The site on this DUF982 domain-containing protein from Mesorhizobium mixes positive charge with exposed hydrocarbon. Arginines and a lysine lie among valines and leucines, spread over helices and loops, so a binder has to cover nonpolar surface without leaving the charges beside it buried and unpaired. Every effect on binding described here is a computed judgement, drawn from how a structure prediction model rates the interface, and neither structures nor outcomes are measured.

The target sequence is: MQDKRFDMPVSVALGRSGNTIYKVERVAQAADVLLNRWPAVTGKSHVAARRACLAVLDGIKEASVARAAFVKAAADADILREDDYGRG

The starting antibody Fv is: VH: QVQLVQSGAEVKKPGASVKVSCKASGYNLTDHVMHWVRQAPGQGLEYMGWINPKDIRTNYAQKFQGRVTMTRDTSISTVYMEVRRLRSDDTAVYYCATQLIYGDVWGQGTLVTVSS VL: DIVMTQSPSSLSASVGDRVTITCRASQNLDLAVHWYQHEPGKAPKLLIYAADILAGGVTSRFSGSGSGTDFTLTISTLQPEDFATYYCLQELDDPQTFGGGTKVDIK

The predicted pose of the binder on its target:
């Protein structure tokens, strides 16, 4: 299993009050953030993002698939921040 | 290596309470939600609920609301699950579990027997 | 609560057979279904994450498919060690709920 890099970082606001900005640049990092830092336990976009990250780490999908799913999960959780504006 | 080690088997009378412990090692307890699942003899798996050890948020399945309490002690990396007002149909193996990036980790299970 | 209906409740099959187990949800789950193997005396084991992702260390004889309300676990070439009960679990909404289980007996 080999980690992959996003073509553009994704910034998310995490922590108890949402004041910790995590800059997520790699697929394994995204998976860790989803498991360890996320505000939700269940949900469609959360599961989809974890699924996409696993598929990339298994070599089945490209990093862009995980990035797109991660951005959607972050938007649905209302923690997505400005650094995702950049287009690759 | 991540491990979950549960307390030993217990025998209780109806009306008593039981508190099962789940000690985590190989990771920081506050990094993962802890789930509890049970299986009564001859029955399927039954989801009970979860605790987030970071902020002590819990969610209990409706069947257990009011009878189950989940707590934690971060100083000894342990989560507890307590069932009050035990009935004979609470006899089951109780499991704690947590999710990792590559799969789940489960405790070994704790048999709780409720008999007169 | 979301109801997960598994079928069949039990089956018997020979080593080498292809086995298919299904799970139907009471509402659209998209891909938020996992599959577990449970052998008596052991803890449950995750086989399939999010409908079709093979969990780490799980043999490729296991596969999952489906989306929405209908999901399938397949064992392509049944082996003696696959004697167990299999469960689907939904993670769309709290509380999470298991299907009723499918007991697989090896002839």

Binder residues carry H: for the heavy chain or L: for the light chain and are numbered sequentially along each chain. Target residues have no prefix.

In the starting model, the light chain handles the charges, pairing L:D30 with K44, L:E91 with R50 and L:D52 with R51, while its CDR-L3 backbone hydrogen-bonds to that of G43. The heavy chain covers A31, L35, N36 and V41. Each step mutates the incumbent, the best design so far, and is compared with it.

Step 1 combines L:D30→N + L:L31→I + L:L92→F and is predicted to bind much more weakly. In CDR-L1, L:D30 forms a salt bridge with K44 and L:L31 rests against R51, while L:L92 in CDR-L3 lies along K44. The variant has no reliable pose, so its contacts are unknown. Lost charge and added bulk near K44 are both plausible causes, and the starting design remains the incumbent.

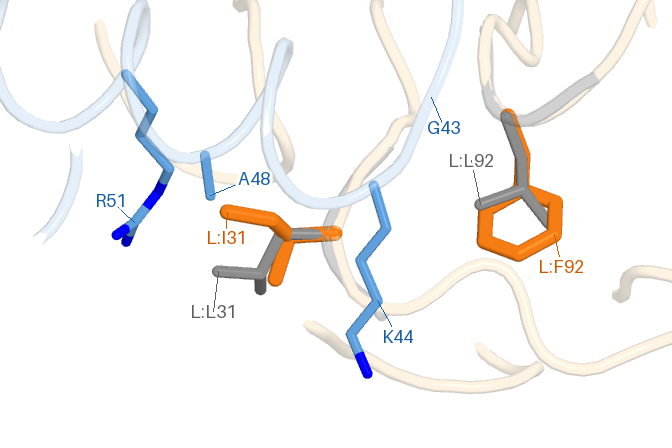
L:L92→F and L:L31→I are overlaid on the earlier pose near G43, K44 and R51, with old side chains gray, new ones orange and target residues blue. Throughout, dashed lines are the polar contacts of just the one model drawn; a bond that most other predictions lack is treated as absent in the text.

Step 2, L:A50→L in CDR-L2, gives a design predicted to bind far more weakly. The alanine sits against R51 and shares a backbone hydrogen bond with it. The leucine variant cannot be placed with confidence, perhaps because so close an approach leaves no room for a larger side chain.

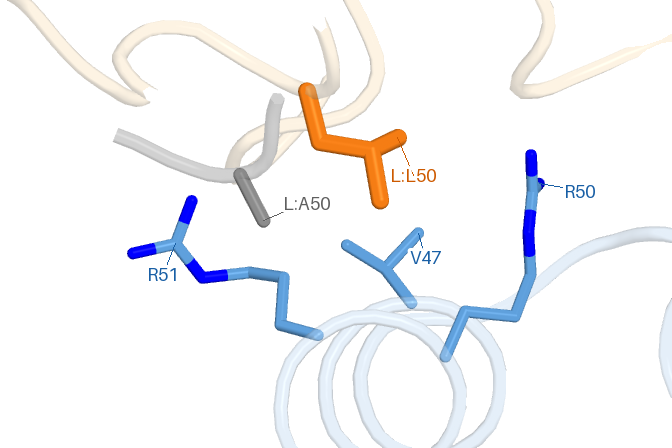
L:A50→L is shown beside V47, R50 and R51.

Step 3 makes H:Q99→Y + L:Y49→N + L:D52→G, and predicted binding is much weaker. H:Q99 in CDR-H3 and L:Y49 in the framework both hydrogen-bond to R50, and L:D52 in CDR-L2 pairs with R51. Changing the partners of both arginines at once may be why no dependable pose emerges, though the loss cannot be assigned to one mutation.

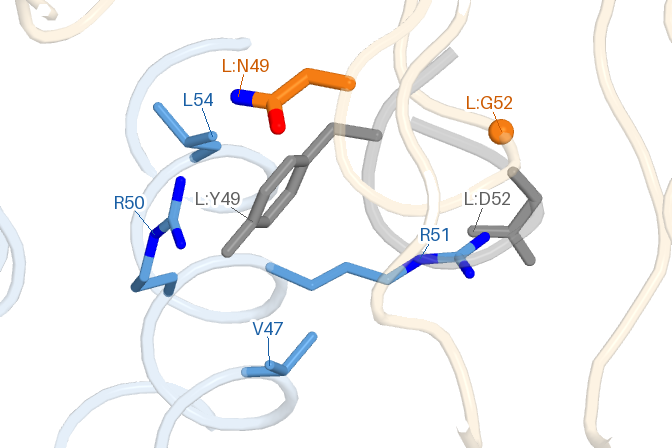
L:Y49→N and L:D52→G appear with V47, R50, R51 and L54.

With H:Q99→E + H:Y102→T + L:E91→D, step 4 is predicted to bind far more weakly. In the incumbent, H:Y102 of CDR-H3 touches M1, and L:E91 of CDR-L3 lies against T42 and V47 while joining H:Q99 at R50. Aspartate keeps the charge but is a carbon shorter and may not reach the arginine. With an uncertain pose and two accompanying mutations, that remains a guess.

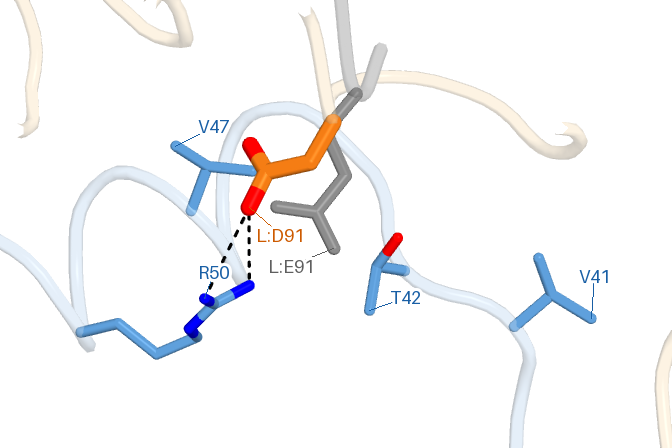
L:E91→D is drawn among V41, T42, V47 and R50.

Step 5 introduces L:D52→Y, which greatly weakens predicted binding. The carboxylate that pairs with R51 becomes a large neutral ring, and no trustworthy complex results. The salt bridge probably matters, although the bulk of tyrosine could also be responsible.

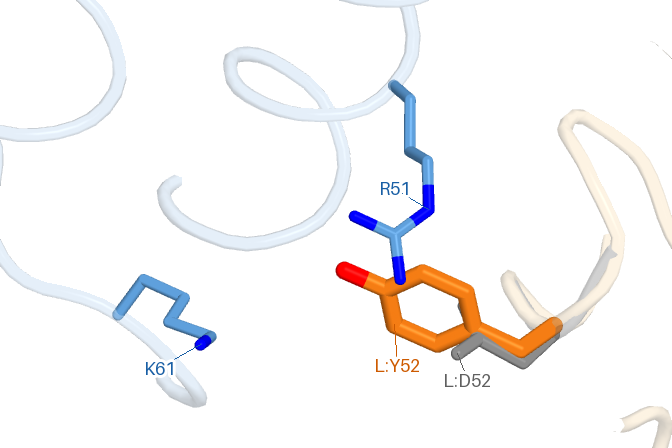
L:D52→Y is laid onto the earlier pose near R51 and K61.

In step 6, H:L100→I + L:Y49→I + L:E91→K yields a variant predicted to bind much more weakly. H:L100 in CDR-H3 only grazes L35, but the other two positions both engage R50. No clear pose is found. Replacing the acidic partner of R50 with a positive charge is a likely contributor, though it is not tested alone.

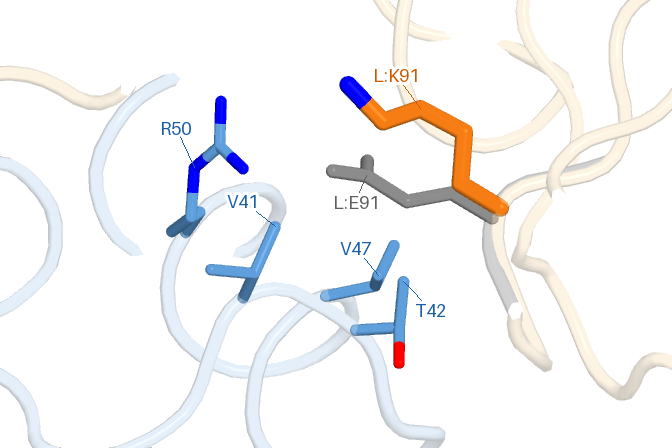
L:E91→K is superimposed on the earlier pose with V41, T42, V47 and R50.

Step 7 makes only H:L100→V, and the design is expected to bind far more weakly. The leucine's marginal contact with L35 does not explain this, and the valine variant offers no reliable pose to inspect. Leucine may help shape CDR-H3.

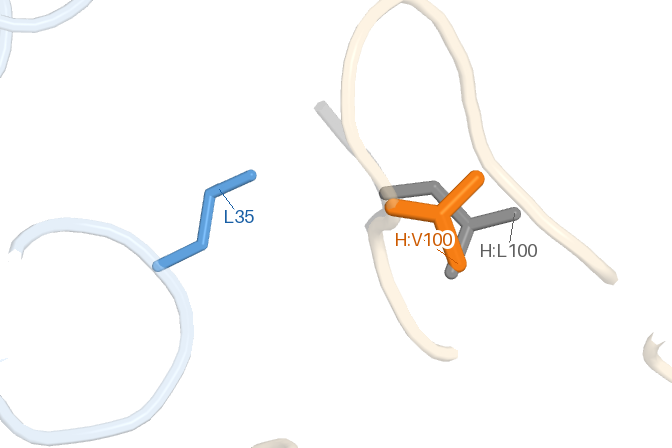
H:L100→V is shown next to L35.

Step 8 brings H:D31→H + L:D30→E + L:L92→Y, and predicted binding falls sharply. H:D31 in CDR-H1 skirts L35, N36 and R37, while both light-chain positions contact K44. The variant's placement is unresolved. Since glutamate preserves the charge, crowding around K44 is one possibility, as is the loss of an acid near R37.

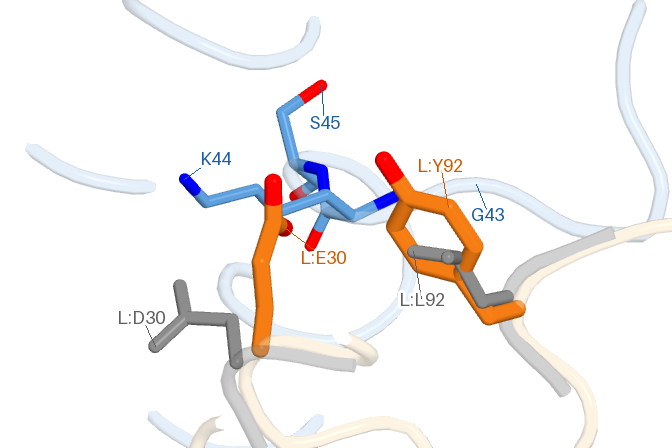
L:L92→Y and L:D30→E are overlaid on the earlier pose beside G43, K44 and S45.

Step 9, L:Y49→E, is predicted to bind much more weakly. The tyrosine spreads across V47, R50, R51 and L54, and the glutamate variant has no convincing pose. An acid might seem suited to the arginines, but it probably pays too much to shed water against the neighbouring valine and leucine.

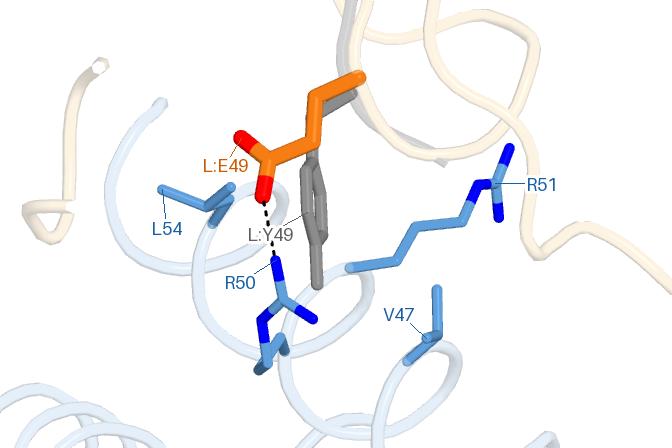
L:Y49→E is drawn with V47, R50, R51 and L54.

Step 10 joins H:D31→Q + H:R57→W + H:I101→N and is modelled as binding far more weakly. Alongside the peripheral H:D31, it replaces H:R57 in CDR-H2, which hydrogen-bonds to the P39 backbone, and H:I101 in CDR-H3, which covers A31 and L35. The new contacts cannot be read. A polar amide may suit that nonpolar patch poorly, but its share of the loss is unknown.

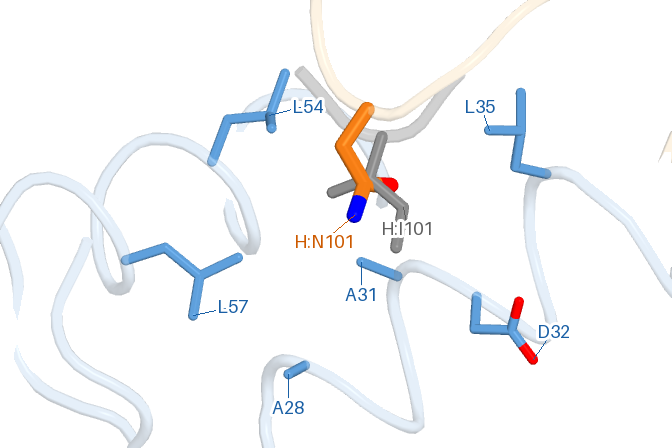
H:I101→N appears near A31, D32, L35 and L54.

For step 11, H:I101→Y, the prediction is much weaker binding. Isoleucine fits against A31 and L35, whereas the tyrosine variant does not settle into a credible pose. Its longer, flat, hydroxyl-tipped side chain may be a poor match for a spot that suits a compact aliphatic group.

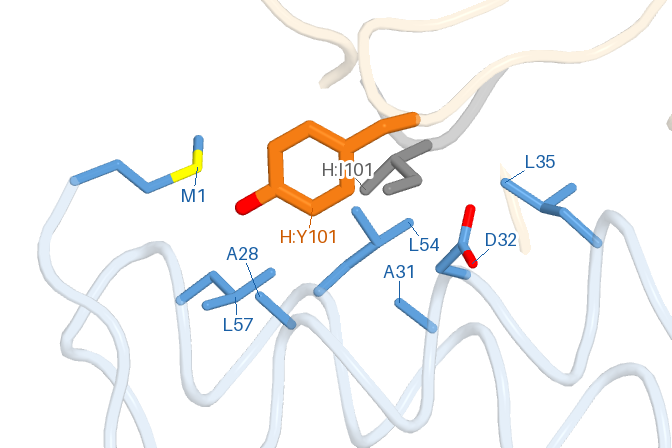
H:I101→Y is laid onto the earlier pose among A31, D32, L35 and L54.

Step 12 makes H:H32→Y in CDR-H1 and is predicted to bind far more weakly. Histidine lies against N36 and hydrogen-bonds to it. The larger ring may not fit there, although the variant's pose is too uncertain to confirm a clash.

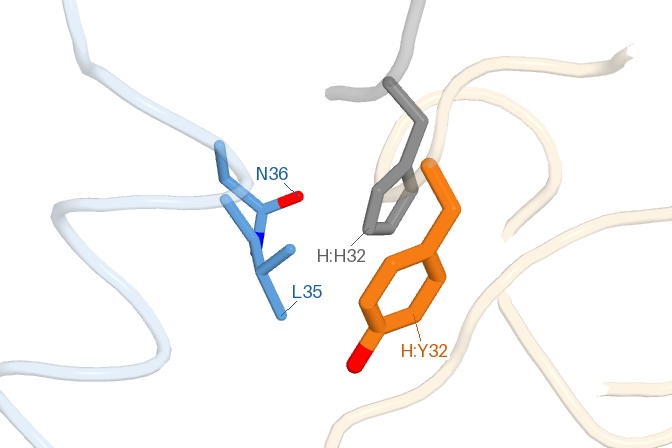
H:H32→Y is shown beside L35 and N36.

Step 13 makes H:V33→L in CDR-H1 and is predicted to bind more tightly. Where valine touches V41, leucine lies against N36 and shares a backbone hydrogen bond with it. Elsewhere, H:D55 gains a backbone hydrogen bond with R16, H:Q99 meets L35 and L:E91 meets V41, while H:R57 loses its bond to P39. These scattered changes suggest that the Fv reseats itself on the target. This design becomes the incumbent.

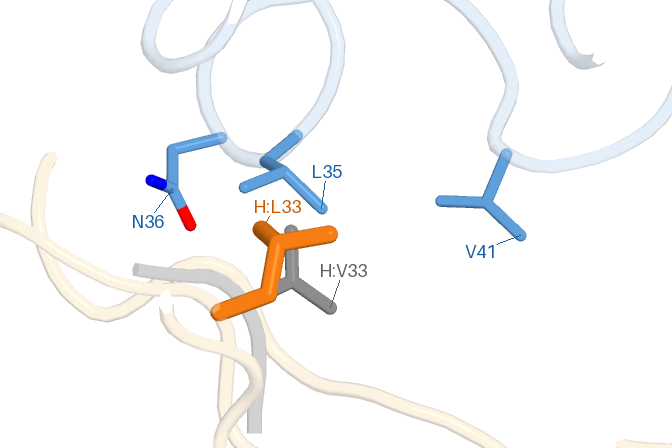
H:V33→L is shown with L35, N36 and V41, the old binder laid onto the new pose.

With L:A32→K in CDR-L1, step 14 is expected to bind much more weakly. The alanine's methyl group rests on V47, and the lysine variant cannot be reliably positioned. A long cation is probably both too large for this spot and unwelcome near K44.

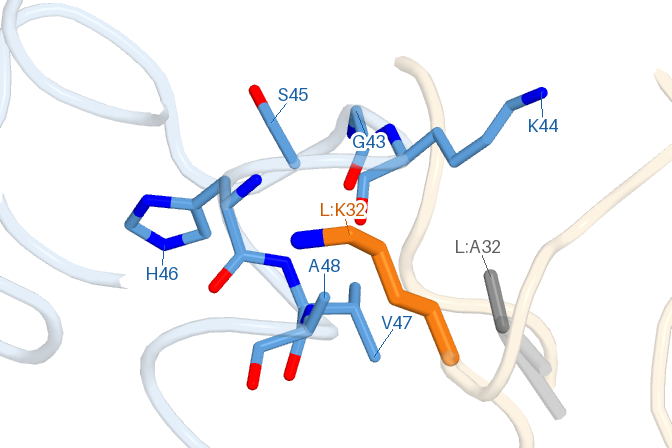
L:A32→K is overlaid on the earlier pose beside G43, K44 and V47.

Step 15, L:Y49→L, leaves predicted binding about the same. Leucine keeps the contact with L54 but gives up the tyrosine's packing and hydrogen bond with R50. H:Q99 also loses its bond to R50, while H:Y102 gains contact with L54. Set against glutamate in step 9, on an earlier incumbent, this suggests that nonpolar cover matters more here than the hydroxyl. The mutation is not carried forward.

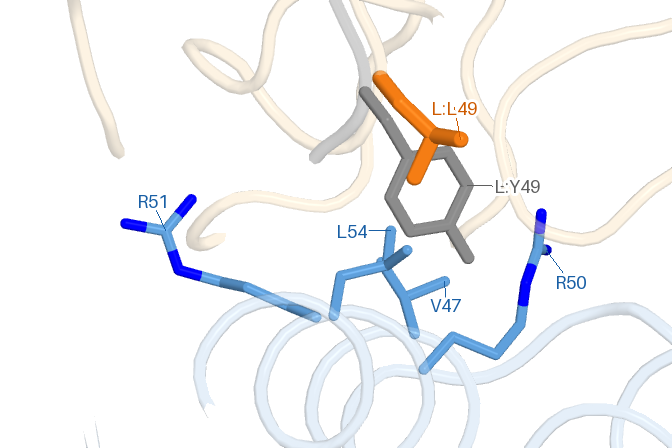
L:Y49→L appears with V47, R50, R51 and L54.

Step 16 combines H:H32→L + L:L92→S + L:Q96→K and is predicted to bind much more tightly. H:L32 stays against N36 without the histidine's hydrogen bond. L:S92 keeps the backbone bond to G43 and hydrogen-bonds to K44, where leucine only packs. L:K96, in CDR-L3, extends the glutamine's contact with T42 to include V41.

Farther off, H:I101 and H:Y102 reach L54, and L:N28 gains a backbone hydrogen bond with K44. H:Q99 loses its bond to R50, L:I53 leaves L54 and L:E91 leaves V41. Better polar pairing around K44 and heavy-chain cover of L54 could explain the gain, but no single mutation can be credited. All three pass into the new incumbent.

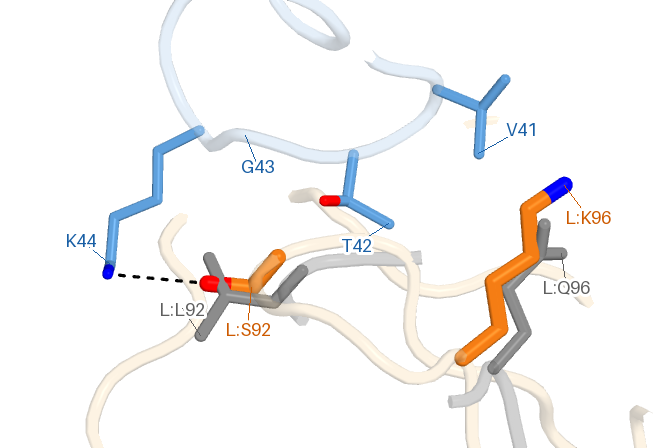
L:L92→S and L:Q96→K are drawn along V41, T42, G43 and K44.

Step 17 makes H:Q99→E, with essentially no change in predicted binding. Glutamate keeps the contact with L35 and adds a salt bridge to R50, while L:I53 takes over from H:I101 at L54. The new bridge may add little because R50 already pairs with L:E91. This tolerance hints that the other mutations drive the loss in step 4, though the background differs. The incumbent keeps its glutamine.

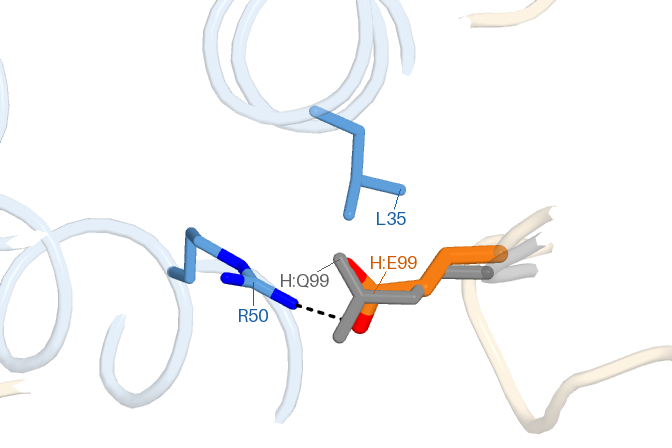
H:Q99→E is shown with L35 and R50.

In step 18, H:L100→I + L:Y49→H + L:S92→V is predicted to bind more weakly. H:I100, like the leucine, hardly reaches L35. L:H49 stays on R50 and L54 but lacks the tyrosine's hydrogen bond and its contact with R51. L:V92 touches K44 without the serine's hydrogen bonds to K44 and the G43 backbone, and nearby L:D93 loses a salt bridge with K44 and L:D94 a hydrogen bond to T42. A looser hold by CDR-L3 is a reasonable explanation, though the mutations are not separated. The incumbent stands.

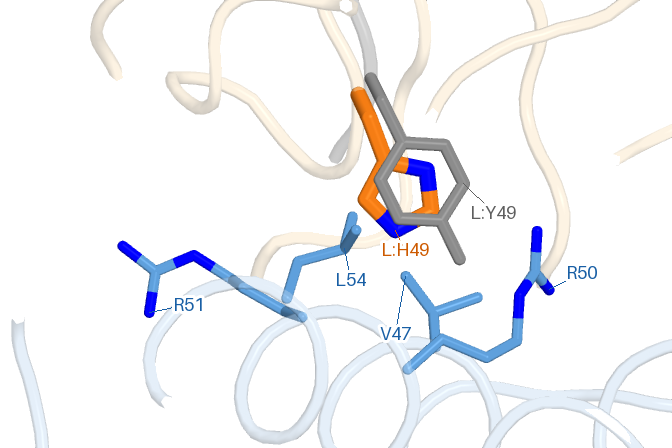
L:Y49→H is drawn beside V47, R50, R51 and L54.

The best design overall comes from step 16 and carries H:H32→L + H:V33→L + L:L92→S + L:Q96→K. It is predicted to bind much more tightly than the start, with moderate confidence in the modelled interface.

Its sequence is: VH: QVQLVQSGAEVKKPGASVKVSCKASGYNLTDLLMHWVRQAPGQGLEYMGWINPKDIRTNYAQKFQGRVTMTRDTSISTVYMEVRRLRSDDTAVYYCATQLIYGDVWGQGTLVTVSS VL: DIVMTQSPSSLSASVGDRVTITCRASQNLDLAVHWYQHEPGKAPKLLIYAADILAGGVTSRFSGSGSGTDFTLTISTLQPEDFATYYCLQESDDPKTFGGGTKVDIK

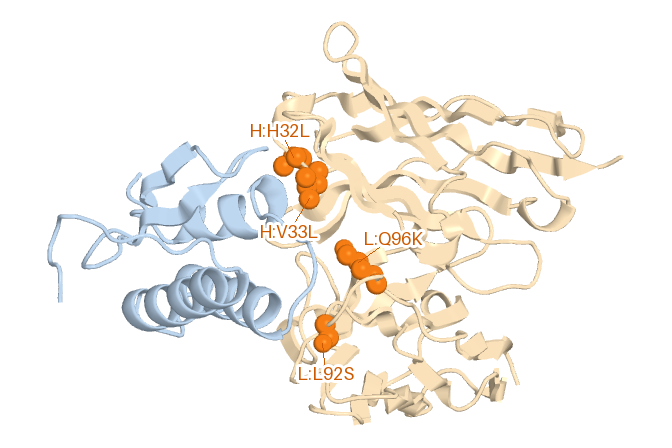
The final complex is shown with the target pale blue, the binder pale orange and the side chains that differ from the start as orange spheres.

The predictions favor a binder that meets this target's positive charges with acids: L:E91 at R50, L:D52 at R51 and L:D93 at K44. They also favor keeping the CDR-L3 backbone bonded to G43. The best design has a small polar serine at L:92, together with lysine at L:96 and leucine at H:32, a set supported only as a group. Leucine at H:33, against N36, is the one improvement shown on its own.

On the nonpolar surface, the predictions favor isoleucine at H:101 for A31 and L54, tyrosine or leucine at L:49 for L54, and small alanines at L:32 and L:50, facing V47 and R51. H:L100 is worth keeping despite its slight contact, and an extra acid for R50 brings no evident gain. They argue against removing the acids already paired with the arginines, placing charge at L:49 or L:32, enlarging the close-set alanines, and putting tyrosine at H:32 or H:101. Aromatics and valine at L:92 are also suspect, though they appear only alongside other mutations.